# Nanobody substitutions at the surface of a DUF995 protein

Target, a DUF995 domain-containing protein from an unclassified Mesorhizobium: MAVSGAAHAAAANDKSTAEAGTAAVPTAYELQLLYAGRTWIWKDGAAYFARDNRHLRAWTSGQGTATVAEGRWLVTKDGKMCMELAWRSKSYTGDQHRTCYSHRIQGRNIEQRKDPDGEWYGFKRSPEDPSDEYKKFEAGDTKGAQFEETRKLVDAKN

Starting nanobody (VHH): EVQLVESGGGLVQPGGSLRLSCAASGRTFSKYDTGWFRQAPGKGRELVASIFVKSGNTYYPDSVEGRFTISRDNAKRMVYLQMNSLRAEDTAVYYCAARDPDSTDDRYDYWGQGTQVTVSS

Modelled complex:
């Protein structure tokens, strides 16, 4: 990812003559390792990033409405992870939609934002911070039972 | 071009510790991601630790998380793997490897010869 370049004034300093927008991003390989085979957990749901075939399964039960999604995930050379999911509930079946999260490196910290206009927040910092979003990740399909329960609710006959 | 040579393998009892070293040659060593792989008899090579040059971040699979630590010293051109709380299933040949972080695939292009680690009572 290219960050916007700094203006090069006549009084250039060595650090300032490098464009301010040349911040590094994690490589696709690093992002693959960070996401693959892990569950990202939020308040009333979770998403599992399968290692094989890049399958993605997600569920939420917020506000009492059972909703599930299935699709795929991918990582990019410009520091993004994208989820391609179609969400459905008993009353709604959505089209497949791509949602991407950008990552950037700030020193020894990885920050994340939801594209296109989300705020940057700590994803995985060194030293670790309790507010890091990566602390909401667990190795393995740790919420798979909840996904299946939710899917059964969505698929149940009235 | 990078050349890698591992050392520090040997026989250790379960619960023991061992430190592997990987000496690198080449002017561009500091620009490569590095990792440790292992290969047990009859199995494929598996990644057990990575350190990423751009982020400084490390990665470990679940099987070794909390027990193995990768580190590197760019000035000495060394990569290390500290292995603690060793188990019989850690028995394998361990390889140091390096990859171009800008590569479009997951391939590691440079490999050492391997060093044997045997965990046995």
């Amino acid at each position: 990812m290219a960050v916007s370049g700094a203006a090069h004034a006549a009084a250039a300093n060595d650090k300032s003559t490098a464009e301010a927008g040349t911040a590094a991003v994690p490589t696709a390989y690093e992002l693959q390792l960070l996401y693959a085979g892990r569950t990202w957990i939020w308040k009333d749901g979770a998403a599992y990033f399968a290692r094989d075939n890049r399958h993605l399964r997600a569920w939420t039960s917020g506000q009492g409405t059972a909703t599930v999604a299935e699709g795929r995930w991918l990582v990019t050379k410009d520091g993004k992870m994208c989820m391609e999911l179609a969400w459905r509930s008993k009353s709604y079946t959505g089209d497949q939609h791509r949602t991407c999260y950008s990552h950037r490196i700030q020193g020894r910290n990885i920050e994340q934002r939801k594209d296109p206009d989300g705020e940057w927040y700590g994803f995985k910092r060194s030293p670790e911070d309790p507010s890091d979003e990566y602390k909401k990740f667990e190795a393995g399909d740790t919420k798979g039972a909840q996904f299946e329960e939710t899917r059964k609710l969505v698929d149940a006959k009235n | 071009e990078v050349q890698l040579v591992e050392s520090g393998g040997g026989l250790v009892q379960p619960g023991g510790s061992l430190r592997l070293s990987c000496a690198a040659s080449g002017r561009t060593f500091s620009k490569y991601d590095t990792g440790w792989f292992r290969q047990a008899p009859g199995k494929g090579r598996e990644l057990v630790a990575s350190i990423f040059v751009k982020s400084g971040n490390t990665y470990y699979p679940d099987s070794v998380e909390g027990r193995f630590t990768i580190s590197r010293d760019n000035a000495k051109r060394m990569v290390y793997l500290q292995m603690n709380s060793l188990r019989a299933e850690d028995t394998a040949v361990y390889y140091c490897a390096a990859r171009d972080p800008d590569s479009t695939d997951d391939r590691y292009d440079y490999w050492g010869q391997g060093t044997q680690v045997t965990v046995s009572s």

The site centred on a target helix bearing Tyr29, Glu30 and Leu33, flanked by loops and by strands carrying Ile105 and Lys124. Binder Phe52 lay against all three helix residues, while its CDR2 neighbours Ser55 and Asn57 hydrogen-bonded to Glu30. CDR3 gathered around target Tyr29. Numbering is sequential along each chain.

Binding was never measured; all structures and outcomes here are computed predictions.

## CDR2 and the target helix

With K54Y/S55Y/N57K in place, predicted binding was far weaker than for the starting nanobody, the initial working design. No reliable pose emerged. The mutant replaced both hydrogen-bond partners of target Glu30 and put a lysine near target Lys124. Either could have hurt, but the substitutions were not separated.

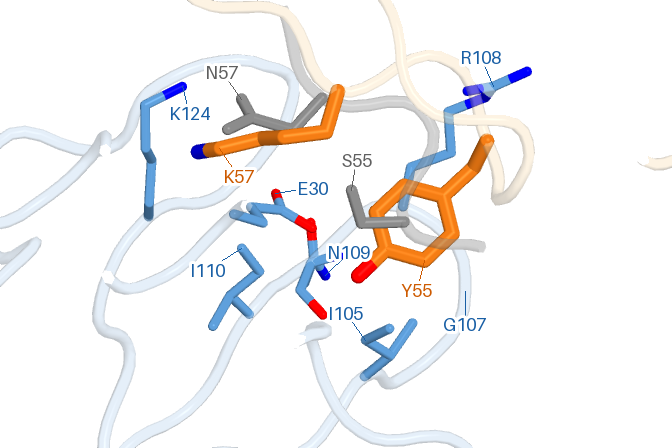
S55Y and N57K overlaid on the earlier pose near target Glu30, Ile105 and Lys124, with old side chains gray, new ones orange and target residues blue. Each close-up shows one of several predicted models, with close polar atoms joined by dashes; a bond that most other predictions lack is treated as absent in the text.

With F52Y, the binder likely ranked far below the working design, and it could not be placed with confidence. Phe52 had rested on target Tyr29, Glu30 and Leu33. Tyrosine adds only a hydroxyl, which suggests that this spot had little room for extra length or polarity.

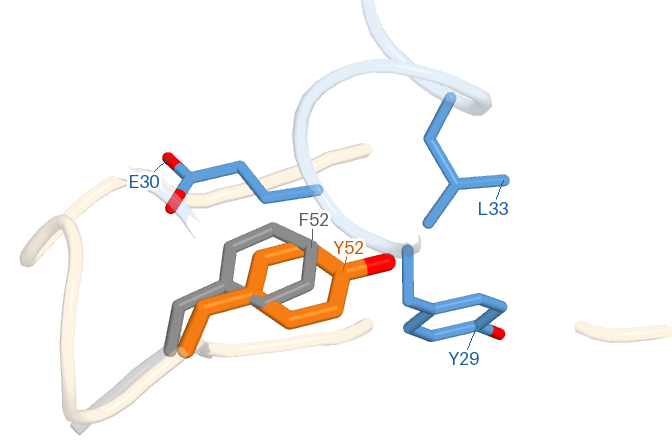
F52Y overlaid on the earlier pose beside target Tyr29, Glu30 and Leu33.

## Around target Tyr29

When D106E was introduced into CDR3, predicted binding stayed about the same. Glutamate lay against target Tyr29 as aspartate had, keeping the charge and gaining nothing from its extra reach. Asp106 was retained.

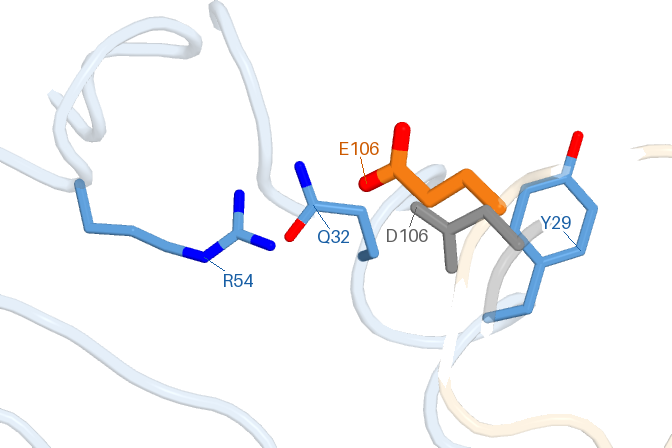
D106E with target Tyr29, Gln32 and Arg54.

Following D106V, the target was predicted to be bound far worse than by the working design. No dependable pose was found. Valine removed the charge beside target Tyr29 and added a branch next to the backbone, which may have strained CDR3.

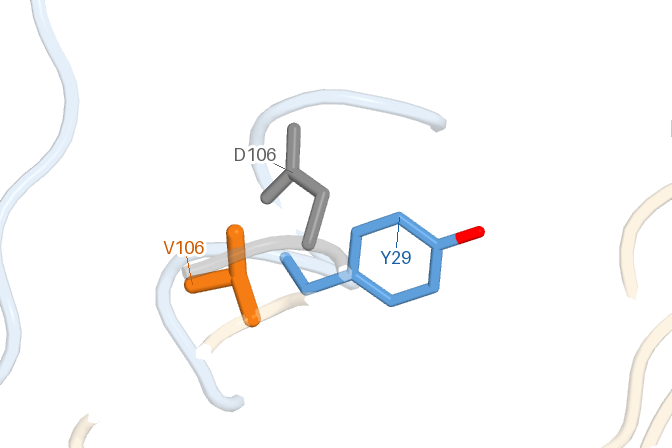
D106V overlaid on the earlier pose beside target Tyr29.

Judged against the working design, D106I conferred greatly diminished predicted binding. The pose was again uncertain. Isoleucine shares valine's beta branch, so that shape may have been a poor fit against target Tyr29.

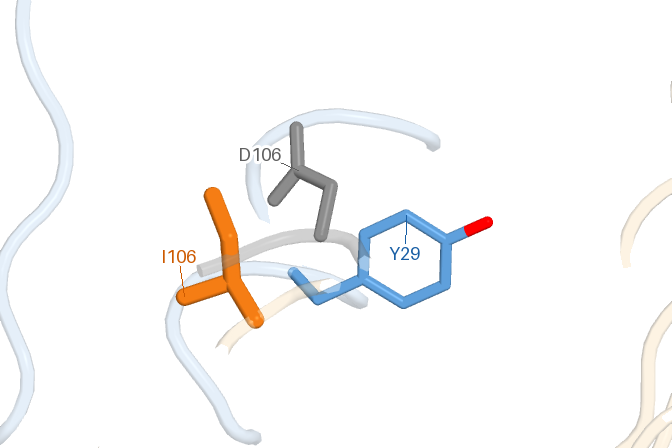
D106I overlaid on the earlier pose beside target Tyr29.

With F52V/T58S/D106F in place, modelled binding was far weaker, with no trustworthy pose. Binder Thr58 had only grazed target Lys124, whereas Phe52 and Asp106 had both leaned on target Tyr29. Losing the central ring at 52 was a plausible cause, so the mutant said little about phenylalanine at 106.

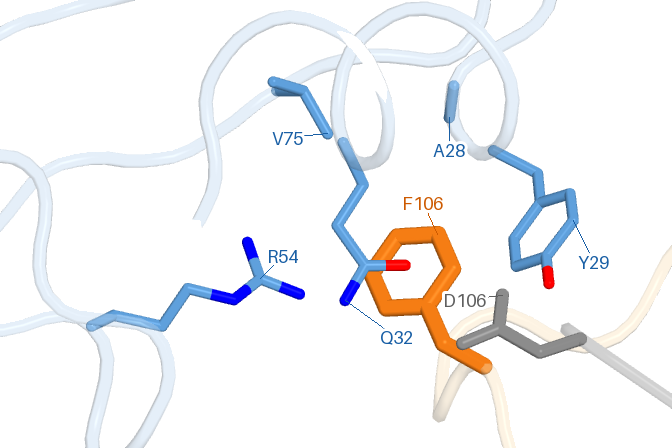
D106F with target Ala28, Tyr29, Gln32, Arg54 and Val75.

## Polar contacts on either side of the helix

With S55A, the binder likely ranked far below the working design, and its placement became uncertain. Ser55 had hydrogen-bonded to target Glu30 and touched Ile105. Alanine lacks only the hydroxyl, pointing to that hydrogen bond as an anchor.

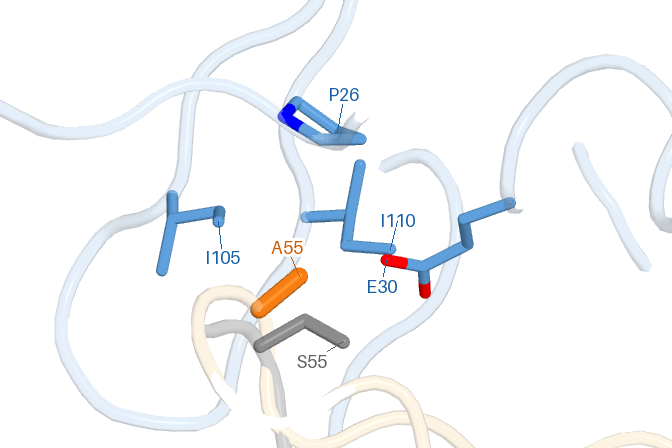
S55A overlaid on the earlier pose near target Pro26, Glu30, Ile105 and Ile110.

When T104D was introduced into CDR3, predicted binding improved. Threonine had hardly reached target Lys77, but aspartate formed a salt bridge with it, and this charge pairing probably supplied the gain. Binder Ser55 also picked up contact with target Ile110. The mutant became the working design.

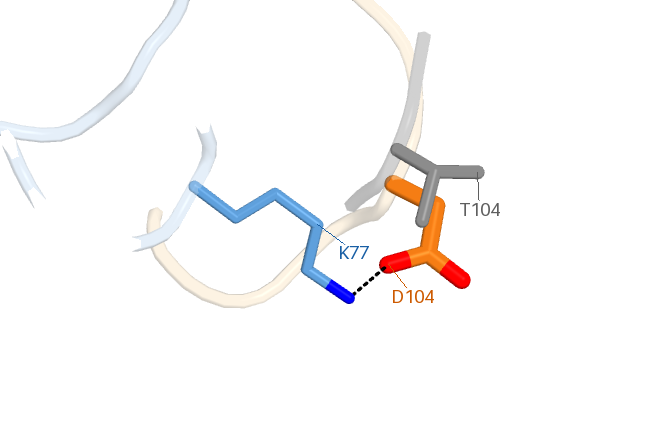
T104D beside target Lys77.

## CDR2 and the neighbouring strands

Following F52V/N57Q/Y59V, the target was predicted to be bound far worse than by the working design. No convincing pose remained. Two aromatic rings that had covered target Leu33 became small valines, and the asparagine linking target Glu30 and Lys124 was lengthened. Lost helix coverage was a reasonable but untested explanation.

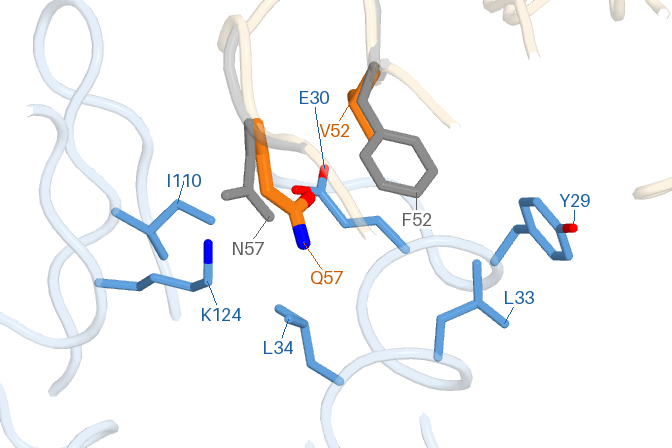
N57Q and F52V overlaid on the earlier pose near target Tyr29, Glu30, Leu33 and Lys124.

Judged against the working design, S55N/Y59F/D106Y conferred essentially no change in predicted binding. Binder Asn55 kept the hydrogen bond to target Glu30, Phe59 covered Leu34 as well as Leu33, and Tyr106 spread over Ala28, Tyr29 and Gln32. However, the pose shifted, and binder Asn57 gained packing on target Glu30 but lost Ile110 and Lys124. Gains and losses may have cancelled, and the mutant was not kept. It did show that position 106 could do without an acid, at least in this combination.

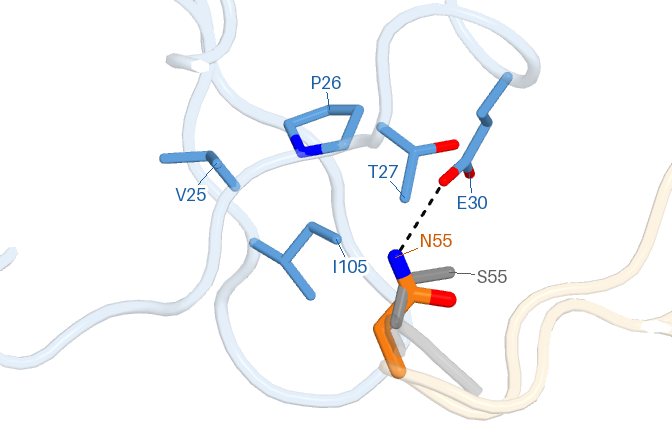
S55N near target Thr27, Glu30 and Ile105, with the old binder overlaid on the new pose.

With G56H in place, predicted binding was stronger than for the working design. Glycine had offered target Arg108 a backbone hydrogen bond; histidine instead packed against that residue. A flat ring suits arginine's long side chain and planar tip, and the added surface probably helped. His56 joined Asp104 in the working design.

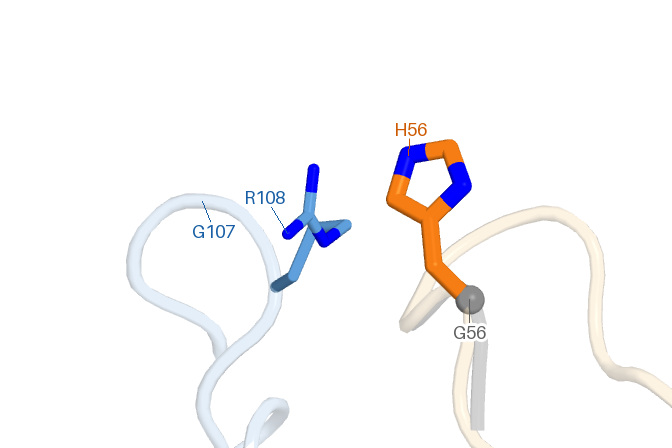
G56H beside target Gly107 and Arg108.

With K54Y/S55G/R99A, the binder likely ranked below the working design. Binder Tyr54 reached target Ala24, but Gly55 could not hydrogen-bond to Glu30, and Ala99 lost arginine's contact with Tyr29. The pose shifted, pulling binder Phe52 off target Tyr29 and Leu33, and His56 off Arg108. Binder Asp33 gained contacts with target Thr27 and Tyr29 but came close to the like-charged Glu30. No single substitution could be blamed.

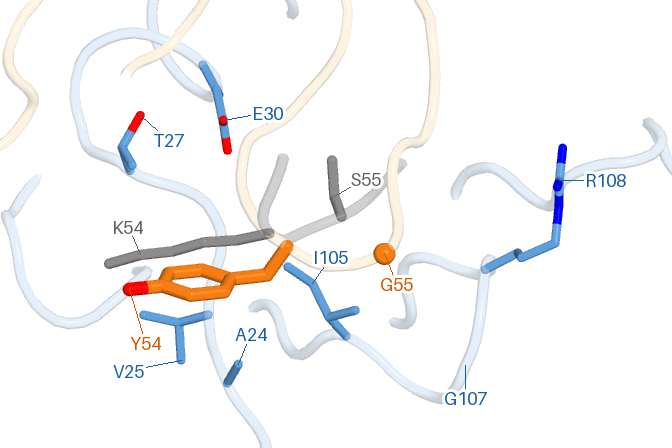
S55G and K54Y near target Ala24, Val25, Glu30 and Ile105.

## The helix face and its margins

When S50R was introduced into CDR2, predicted binding weakened sharply, and no pose was well supported. Serine had only brushed target Leu33. A long, charged arginine probably crowded this hydrophobic patch, so sparse contact did not necessarily mean spare room.

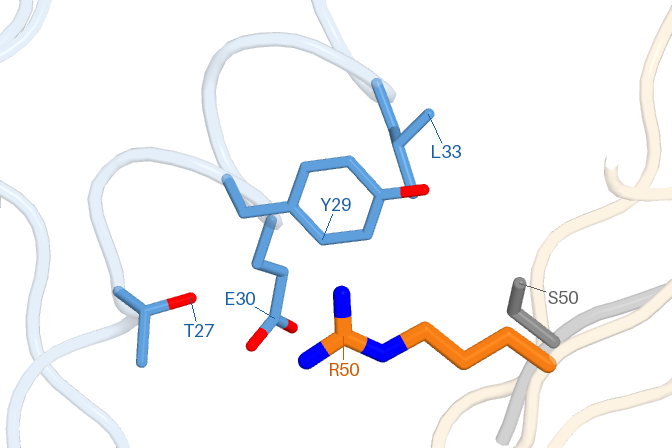
S50R overlaid on the earlier pose near target Thr27, Tyr29, Glu30 and Leu33.

Following K54R/N57L/P101S, the target was predicted to be bound better than by the working design. Binder Arg54 hydrogen-bonded to the backbone of target Val25, which lysine had only skimmed. Leu57 gave up asparagine's hydrogen bonds to target Glu30 and Lys124, but packed against both, along with Leu34 and Ile110, a setting that suits a nonpolar side chain. Ser101, like proline, scarcely met target Thr27. Binder Asp104 also gained packing on target Ala28 and hydrogen bonds to the backbone of Ala28 and Tyr29, perhaps because CDR3 relaxed without the proline. All three substitutions were carried forward, their individual contributions unresolved.

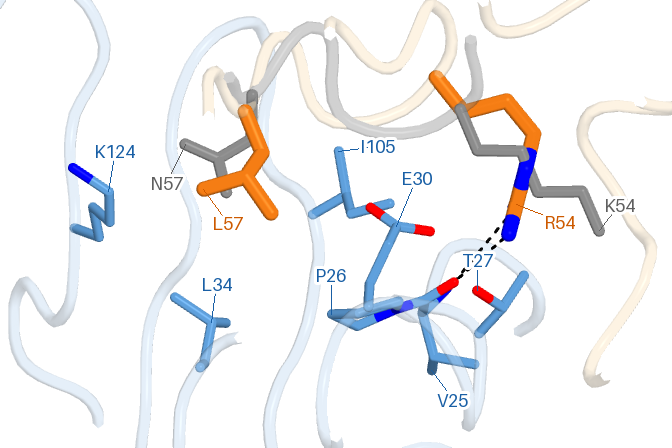
N57L and K54R near target Val25, Glu30, Leu34 and Lys124.

Judged against this working design, F52K conferred greatly diminished predicted binding. The model settled on no credible pose. A flexible, charged chain presumably could not replace the ring's packing on target Tyr29 and Leu33, even with Glu30 nearby as a possible partner.

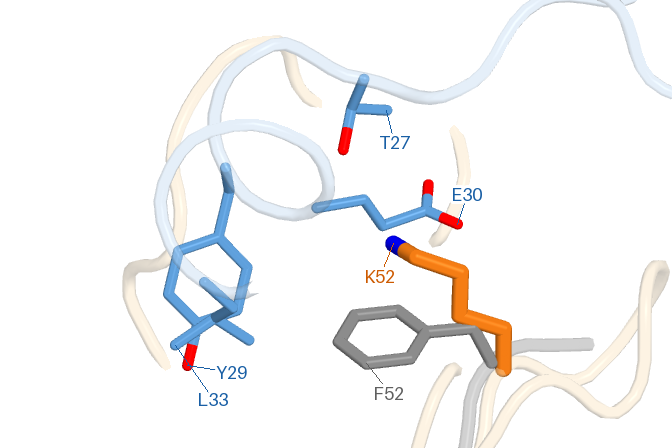
F52K overlaid on the earlier pose near target Thr27, Tyr29, Glu30 and Leu33.

## What the predictions favored

The best design carried K54R/G56H/N57L/P101S/T104D and was predicted to bind far better than the start, with a confidently modelled interface.

Final sequence: EVQLVESGGGLVQPGGSLRLSCAASGRTFSKYDTGWFRQAPGKGRELVASIFVRSHLTYYPDSVEGRFTISRDNAKRMVYLQMNSLRAEDTAVYYCAARDSDSDDDRYDYWGQGTQVTVSS

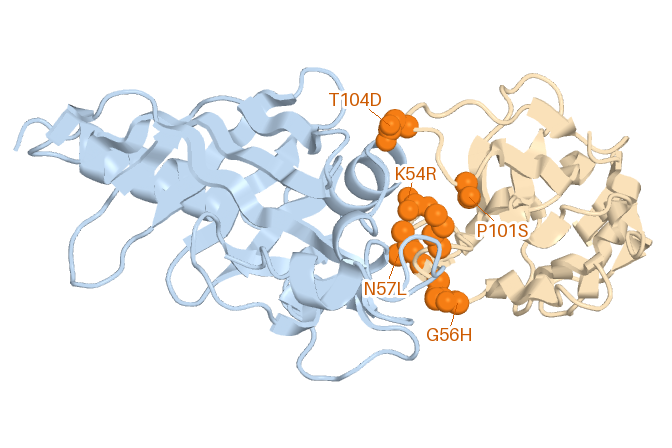
The final complex, with the target pale blue, the binder pale orange and side chains that differ from the start as orange spheres.

The predictions favored phenylalanine at binder position 52, across target Tyr29, Glu30 and Leu33, and a small hydrogen-bond donor at 55 facing Glu30. Binder Leu47 and Tyr59 completed the cover over target Leu33, while Arg99, Asp106 and Tyr108 surrounded Tyr29.

Gains came around this core. Aspartate was favored at binder 104, near target Lys77, although the final model showed packing there and bonds to the helix backbone in place of the earlier salt bridge. Histidine was favored at 56, where it finally both packed on and hydrogen-bonded to target Arg108, with a backbone hydrogen bond to Ser126. Arg54 reaching the target backbone and Leu57 against target Leu34 and Ile110 were supported only as a set with Ser101.

The predictions argued against every tested replacement of binder Phe52, loss of the donor at 55, arginine at 50 and beta-branched residues at 106.